A surface that mixes exposed hydrocarbon with polar and charged groups poses an awkward chemical problem: a binder has to cover the greasy parts without stripping water from polar atoms that it cannot pair with. This site, on a tyrosine specific protein phosphatases domain-containing protein from the Terrabacteria group, was such a surface, with prolines and aliphatic side chains lying among glutamines, a glutamate and an arginine.

Target sequence: MAAHGCAIANSYWVLPGRFLAGRYPCSVDEDEACGRLRWLLEQGIDFLIDLTEAGEAGLVPYTALLSKEAAGVRREVSHTRLSIPDMCTPSPRQMRRILDKLDEALQLGRTVYLHCYGGIGRTGTVVGCYLVRHGMSGPQAIAQIAQWRSLTPDGWKPSPETRPQTDLVLRWAQLD

The starting binder was a nanobody (VHH): EVQLVESGGGLVQAGGSLRLSCVASGITISDNLLAWYRQPPGNERDWVATIYDDEPVLADSVKGRFTVSRDNAKNTLYLQMNSLEPEDTATYYCWDFWERIWGQGTLVTVSS

Predicted structure:
Amino acid sequence: MAAHGCAIANSYWVLPGRFLAGRYPCSVDEDEACGRLRWLLEQGIDFLIDLTEAGEAGLVPYTALLSKEAAGVRREVSHTRLSIPDMCTPSPRQMRRILDKLDEALQLGRTVYLHCYGGIGRTGTVVGCYLVRHGMSGPQAIAQIAQWRSLTPDGWKPSPETRPQTDLVLRWAQLD
Amino acid sequence: EVQLVESGGGLVQAGGSLRLSCVASGITISDNLLAWYRQPPGNERDWVATIYDDEPVLADSVKGRFTVSRDNAKNTLYLQMNSLEPEDTATYYCWDFWERIWGQGTLVTVSS
């Protein structure tokens, strides 16, 4: 019996079919973790940008489980950690590095999943700066994230999570 | 010490209009990133509108019917709601991204 994936709540498409953003795709419950990772593979995800720090908040690493699920469906996936400490804001240099990696992956035809722990603070900061890099004003970027997140269970929590994170998005046109 | 207070809610018939106010105290909101959210009965809060540096952005569900503005002299954020529908029934909250605070909310009930 083939098991189908379970959609990751609090995920949203930044570029439909190409760039998905959201929360940490794993949990302590292995069946839930497998379901979420399988769902990512079903969406075509083959490149993950992980904004969490190794060992953050006791999070269970998912890379071995992801490789196993990918091998089971004959898919190759890549995982890159570009960590930002939780509740912190990356420097402009760090943000440029993340955005360059994201743009490179997309230009090479990869389908990207970008995540932090909750999918709100660090993820929202990167998505916001991405949108600004690609032509939105800071206010437009923050509003666009709110619009996408309105379809998610945690959409009532404004994104990004901190004032410095929000300020980085608002100022990104001048800092990029 | 910092407070946001919404007012202007009430009962209105479908097709009607209301203007909500969010008065800030303890801070000056003139350059803040501000938003309106609403919480329909039995649901979570949902984004309605954002304004920064007088650049407003509205949710698709309210575009063309709602407008958002700010009066810096009165330290007040406004939400003008026109062509109200029963689906607009909710408690409306203002949010300040800088101070990370919510107001207490004001109830809008739209009767059919």

Residues are numbered sequentially along each chain, not by an antibody scheme. All structures and changes in binding described here were predicted, and none was measured. A script chose the mutations, and each was made on the best design so far and compared with it.

## Trial 1: Y52T

Binder Tyr52, in CDR2, lay against target Pro139 and Leu170. With threonine in its place, the design ranked far lower. Thr52 still met Pro139 but fell short of Leu170, and other contacts shifted, with binder Glu55 losing its hydrogen bond to target Ser137. The short side chain probably could not bridge the nonpolar surface that the ring had covered.

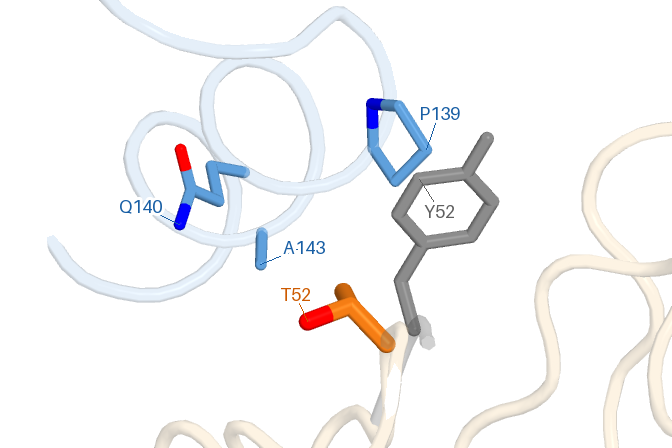
Y52T near target Pro139, Gln140 and Ala143, with the old binder laid onto the new pose; the old side chain is gray, the new one orange and target residues blue. Dashes in these pictures mark polar contacts in a single prediction; the description keeps to bonds found in a majority of the models.

## Trial 2: Y52N

The same tyrosine, spanning target Pro139 and Leu170, was changed to asparagine. Predicted binding was greatly reduced. The variant could not be placed reliably on the target, so its contacts were unknown. As with threonine, the loss of a broad aromatic face was a plausible cause.

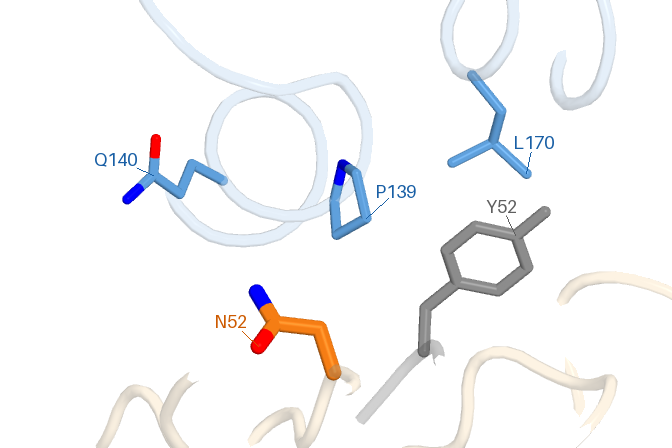
Y52N, shown with target Pro139, Gln140 and Leu170.

## Trial 3: F97W

In CDR3, binder Phe97 sat among target Ile142, Pro158 and Thr166. Its mutation to tryptophan was inferior by the score. Trp97 touched the same residues, but binder Tyr37 lost contact with target Pro158. The larger ring found no new partner and may have crowded its neighbours around the proline.

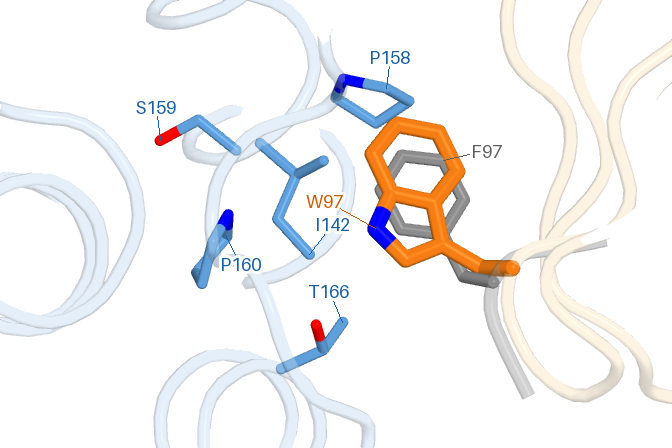
F97W among target Ile142, Pro158, Ser159, Pro160 and Thr166.

## Trial 4: W95I

Isoleucine replaced binder Trp95, a CDR3 residue resting on target Pro158. The mutation was expected to reduce affinity. Ile95 only grazed the proline, and binder Tyr37, Glu44 and Arg100 lost contact with target Pro158, Trp156 and Thr162, respectively. Aromatic faces stack well against proline rings, and a smaller, branched side chain probably could not give the same support.

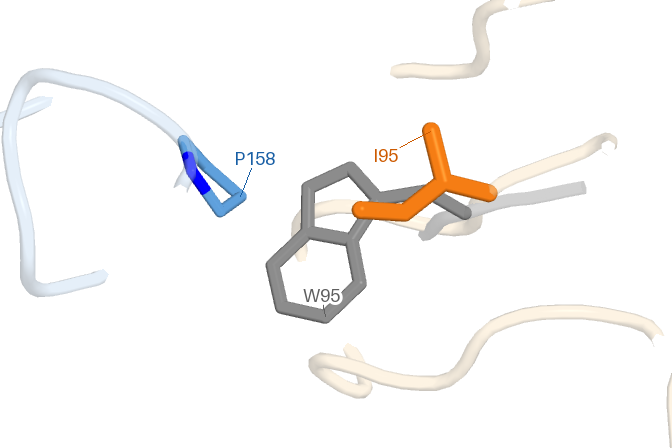
W95I beside target Pro158.

## Trial 5: L33Q

Binder Leu33, in CDR1, touched target Ile142 and Leu170. When it became glutamine, the design ranked far lower. No dependable model of the complex emerged. A likely difficulty was that an amide facing these hydrocarbon side chains would give up water without receiving hydrogen bonds in return.

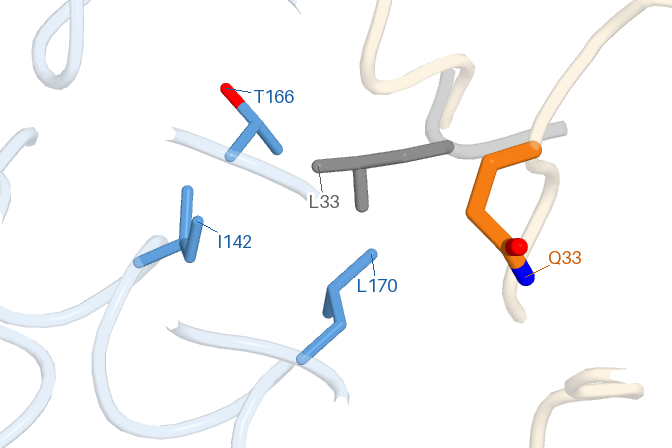
L33Q with target Ile142, Thr166 and Leu170.

## Trial 6: I29L

Binder Ile29, a CDR1 residue with no consistent target contact, was exchanged for its isomer leucine. The variant was far inferior by the score. Leu29 also stayed clear of the target, while binder Glu55 came away from target Pro139. The contacts did not explain so large an effect, though the altered branching may have changed how CDR1 sat against the nanobody's core.

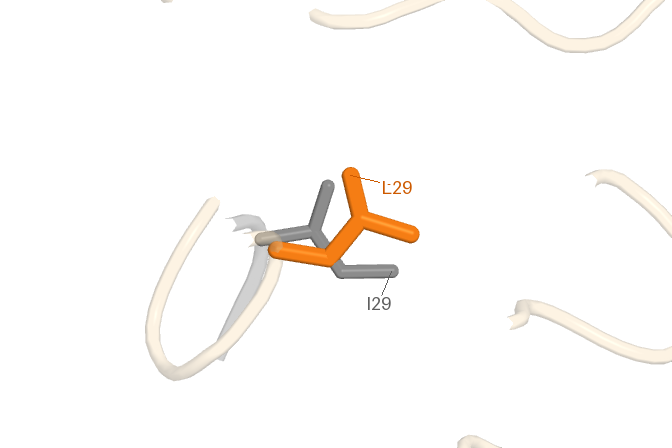
I29L, with no target residue near enough to be drawn.

## Trial 7: L58Y

Tyrosine was introduced at binder Leu58, in CDR2, which made no lasting contact with the target. Predicted binding was sharply reduced. Tyr58 did not engage the target either, and the backbone hydrogen bond from binder Asp60 to target Gln147 disappeared. Accommodating the ring may have displaced this stretch of the binder's main chain.

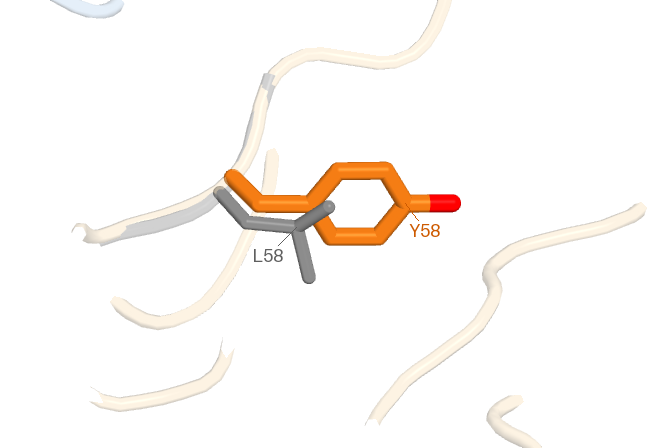
L58Y, with no target residue within drawing range.

## Trial 8: W98E

Binder Trp98, in CDR3, covered target Arg163, Thr166 and Leu170. A glutamate here ranked lower. Glu98 kept only Leu170 and formed no salt bridge with Arg163, while contacts rearranged elsewhere, including binder Tyr52 leaving Leu170. Despite the nearby positive charge, this patch seemed to prefer a ring lying across it to a carboxylate.

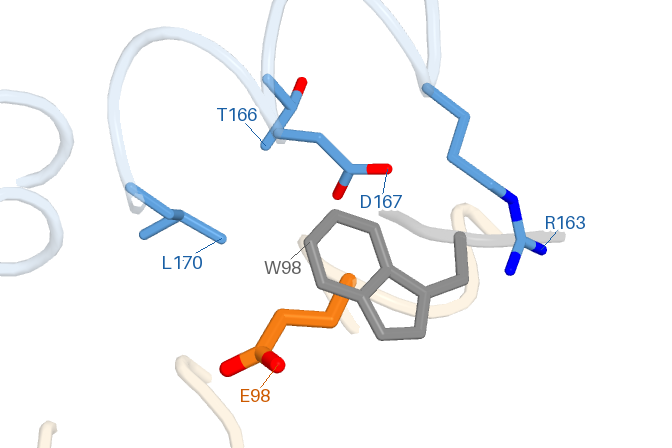
W98E near target Arg163, Thr166, Asp167 and Leu170.

## Trial 9: L33I

Binder Leu33, in contact with target Ile142 and Leu170, was mutated to isoleucine. This was expected to reduce affinity greatly, and the binding arrangement was too uncertain to interpret. Hydrophobicity alone was apparently insufficient. Isoleucine branches next to the backbone, which may have fitted poorly where leucine had room.

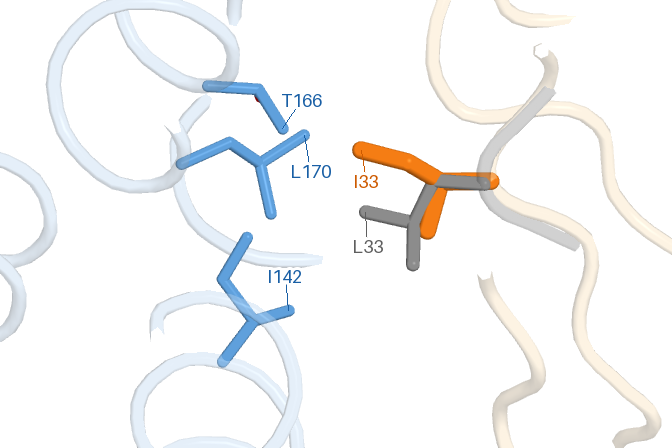
L33I with target Ile142, Thr166 and Leu170, the variant laid onto the earlier design's pose.

## Trial 10: E55F

In CDR2, binder Glu55 hydrogen-bonded to target Ser137 and leaned against Pro139. Substituting phenylalanine left the design far inferior by the score, with no trustworthy placement on the target. A phenyl ring cannot reproduce that hydrogen bond, which may have accounted for part of the drop. The starting sequence remained the best design so far.

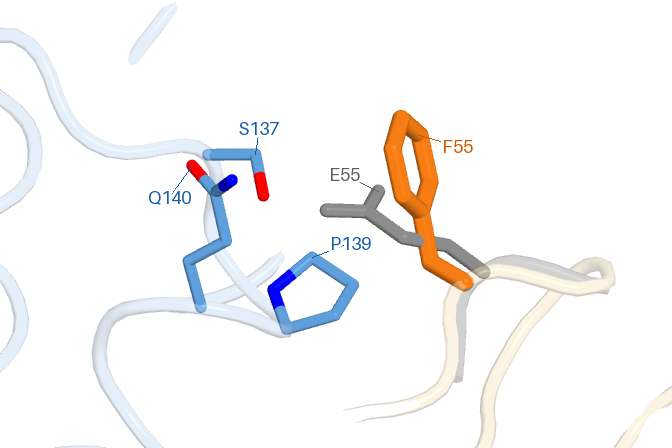
E55F beside target Ser137, Pro139 and Gln140.

## Trial 11: W98F

Phenylalanine replaced binder Trp98, which lay across target Arg163, Thr166 and Leu170. Predicted binding was improved, and W98F was carried forward. Phe98 retained those partners, and neighbouring binder Glu99 gained a salt bridge with Arg163. The smaller ring probably preserved the cover that glutamate had lost, while leaving room for the charged pair to meet.

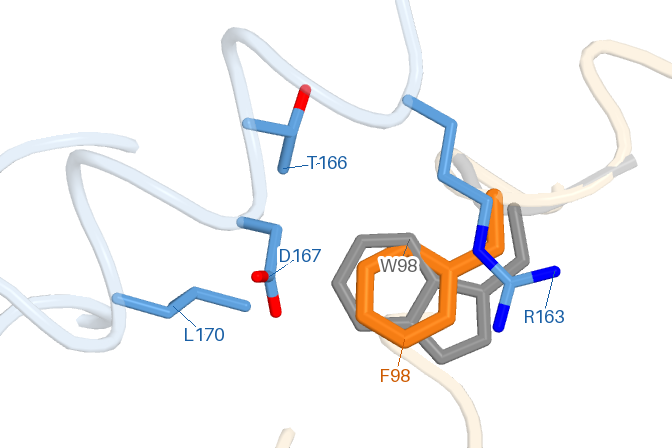
W98F near target Arg163, Thr166, Asp167 and Leu170.

## Trial 12: F97W

With Phe98 now beside it, binder Phe97 still contacted target Ile142, Pro158 and Thr166, and was again changed to tryptophan. The variant ranked far lower than the best design so far. Trp97 kept the same partners, but binder Tyr37 parted from target Pro158, and binder Asp60 no longer nestled against target Gln147. Shrinking the adjacent ring had apparently made no room for extra bulk here.

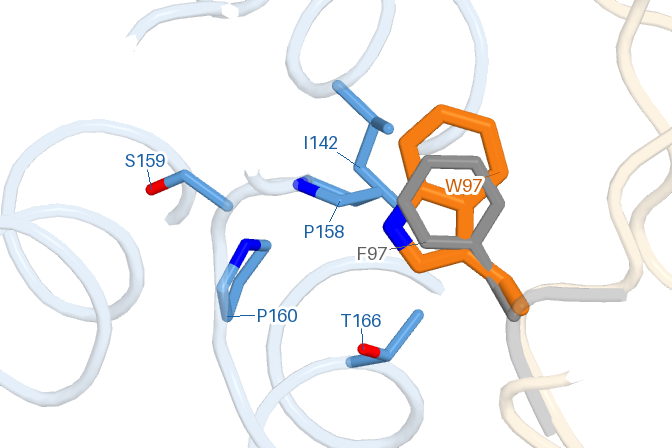
F97W, shown with target Ile142, Pro158, Ser159, Pro160 and Thr166.

## Trial 13: L58Y

Binder Leu58, still without a regular target partner, was mutated to tyrosine in the design carrying W98F. The change was expected to reduce affinity substantially. Tyr58 brushed target Gln147, but binder Asp60 lost both its backbone hydrogen bond and its close fit to that residue, and binder Glu55 left target Pro139. Losing the same hydrogen bond in both backgrounds supported an indirect effect through the main chain.

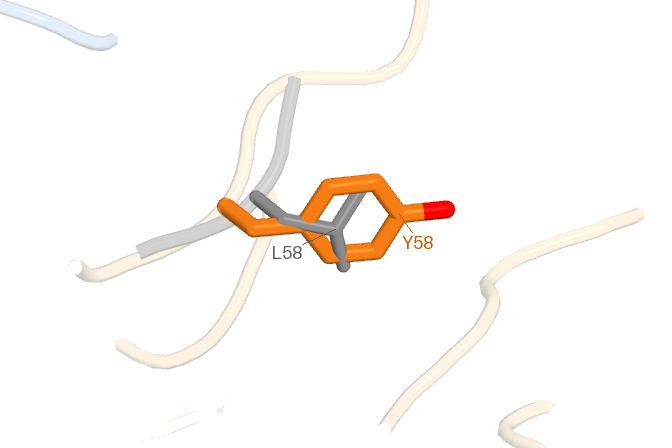
L58Y in close-up, with no target residue close enough to appear.

## Trial 14: A59K

Binder Ala59, in CDR2, made only glancing contact with target Gln147. With lysine there, the design was superior by the score, and A59K was kept alongside W98F. Lys59 lightly touched target Gln147 and Ser150, with no new hydrogen bond or salt bridge. A long, charged side chain may suit this polar rim, but the contacts offered little explanation for the gain.

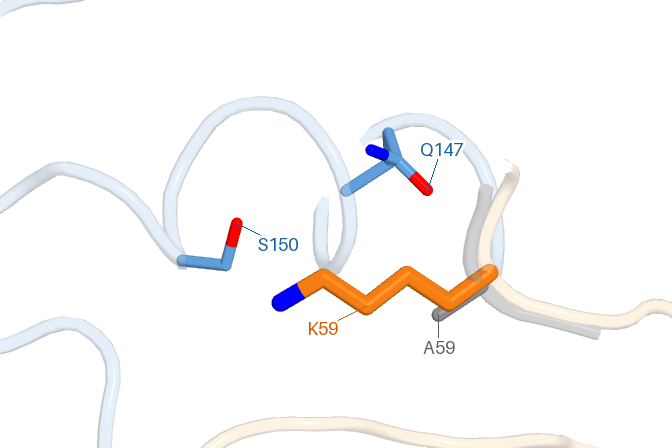
A59K beside target Gln147 and Ser150.

## Trial 15: V57N

Asparagine replaced binder Val57, a CDR2 residue set against target Gln140 and Ala143. The mutation was expected to enhance affinity, making W98F/A59K/V57N the best design so far. Asn57 touched the same residues, so the contacts did not reveal the cause. An amide may simply have been more comfortable than valine's methyl groups next to a glutamine.

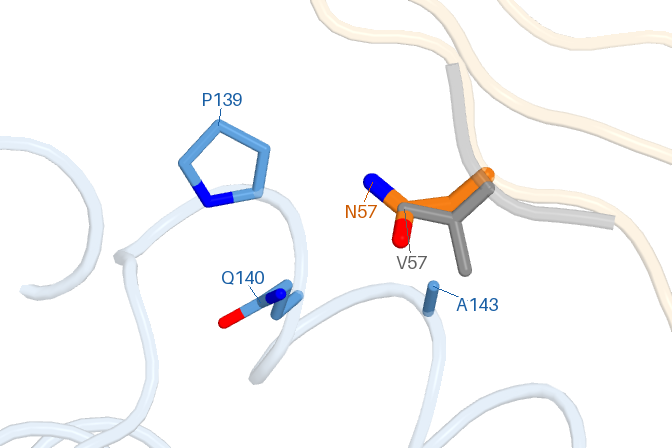
V57N with target Pro139, Gln140 and Ala143.

## Trial 16: K59N

Binder Lys59, which skimmed target Gln147 and Ser150, was changed to asparagine. Predicted binding was essentially unchanged, and lysine stayed. Asn59 did form a hydrogen bond to Gln147. Such a bond at an exposed edge often just replaces bonds to water, which could explain why it brought no advantage.

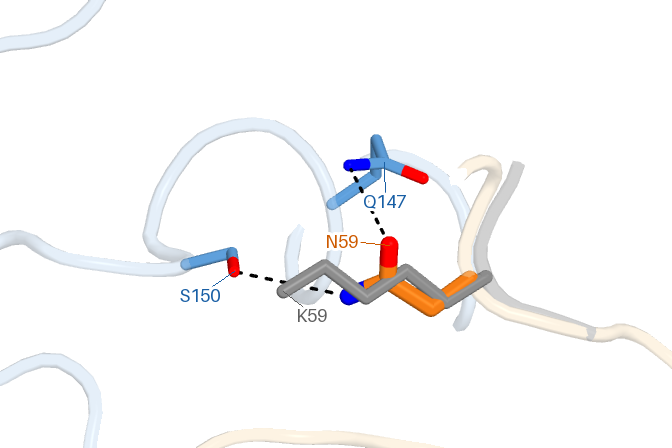
K59N beside target Gln147 and Ser150.

## Trial 17: L33F

In the best design so far, binder Leu33 contacted only target Ile142. A phenylalanine at this position ranked about the same, so leucine was retained. Phe33 reached target Thr166 and Leu170 as well as Ile142. The wider coverage may have been offset by the cost of fitting another ring onto a patch already served by binder Phe97 and Phe98.

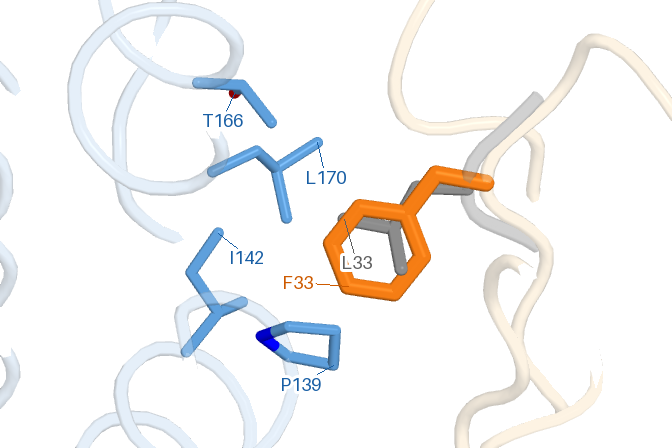
L33F among target Pro139, Ile142, Thr166 and Leu170.

## The resulting design and its interface

The overall best design carried V57N/A59K/W98F: EVQLVESGGGLVQAGGSLRLSCVASGITISDNLLAWYRQPPGNERDWVATIYDDEPNLKDSVKGRFTVSRDNAKNTLYLQMNSLEPEDTATYYCWDFFERIWGQGTLVTVSS

It ranked far higher than the starting nanobody, and its interface was predicted with confidence.

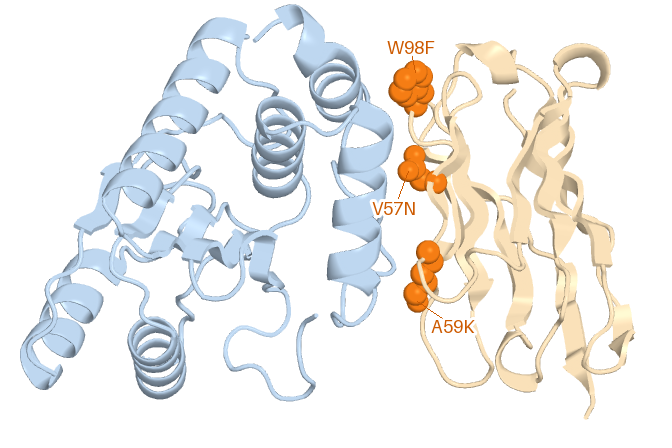
The whole final complex, with the target pale blue, the binder pale orange and the side chains changed by V57N/A59K/W98F as orange spheres.

The predictions favored a binder that covered the target's nonpolar surface with aromatic rings of particular sizes. Binder Tyr52 bridged target Pro139 and Leu170, and binder Trp95 lay on target Pro158; the smaller, nonaromatic replacements tried at these positions ranked lower. At binder positions 97 and 98, phenylalanine was preferred to tryptophan. Target Arg163 was best met by a ring at 98 and a salt bridge from binder Glu99, rather than by a carboxylate at 98 itself. Binder position 33 accepted leucine or phenylalanine, but neither glutamine nor isoleucine. Framework residues Tyr37, Glu44, Arg45, Trp47 and Trp102 of the binder also lined the interface, although their preferences were not tested.

Along the polar edge, the predictions favored Asn57 and either lysine or asparagine at binder position 59, together with intact hydrogen bonds from binder Glu55 to target Ser137 and from the binder's Asp60 backbone to target Gln147. They argued against phenylalanine at binder position 55, tyrosine at 58 and leucine at 29, the latter two showing that residues without steady target contact could still matter. Added contacts alone did not ensure better predicted binding: the favored design combined closely sized hydrophobic side chains at the centre with polar ones at the rim.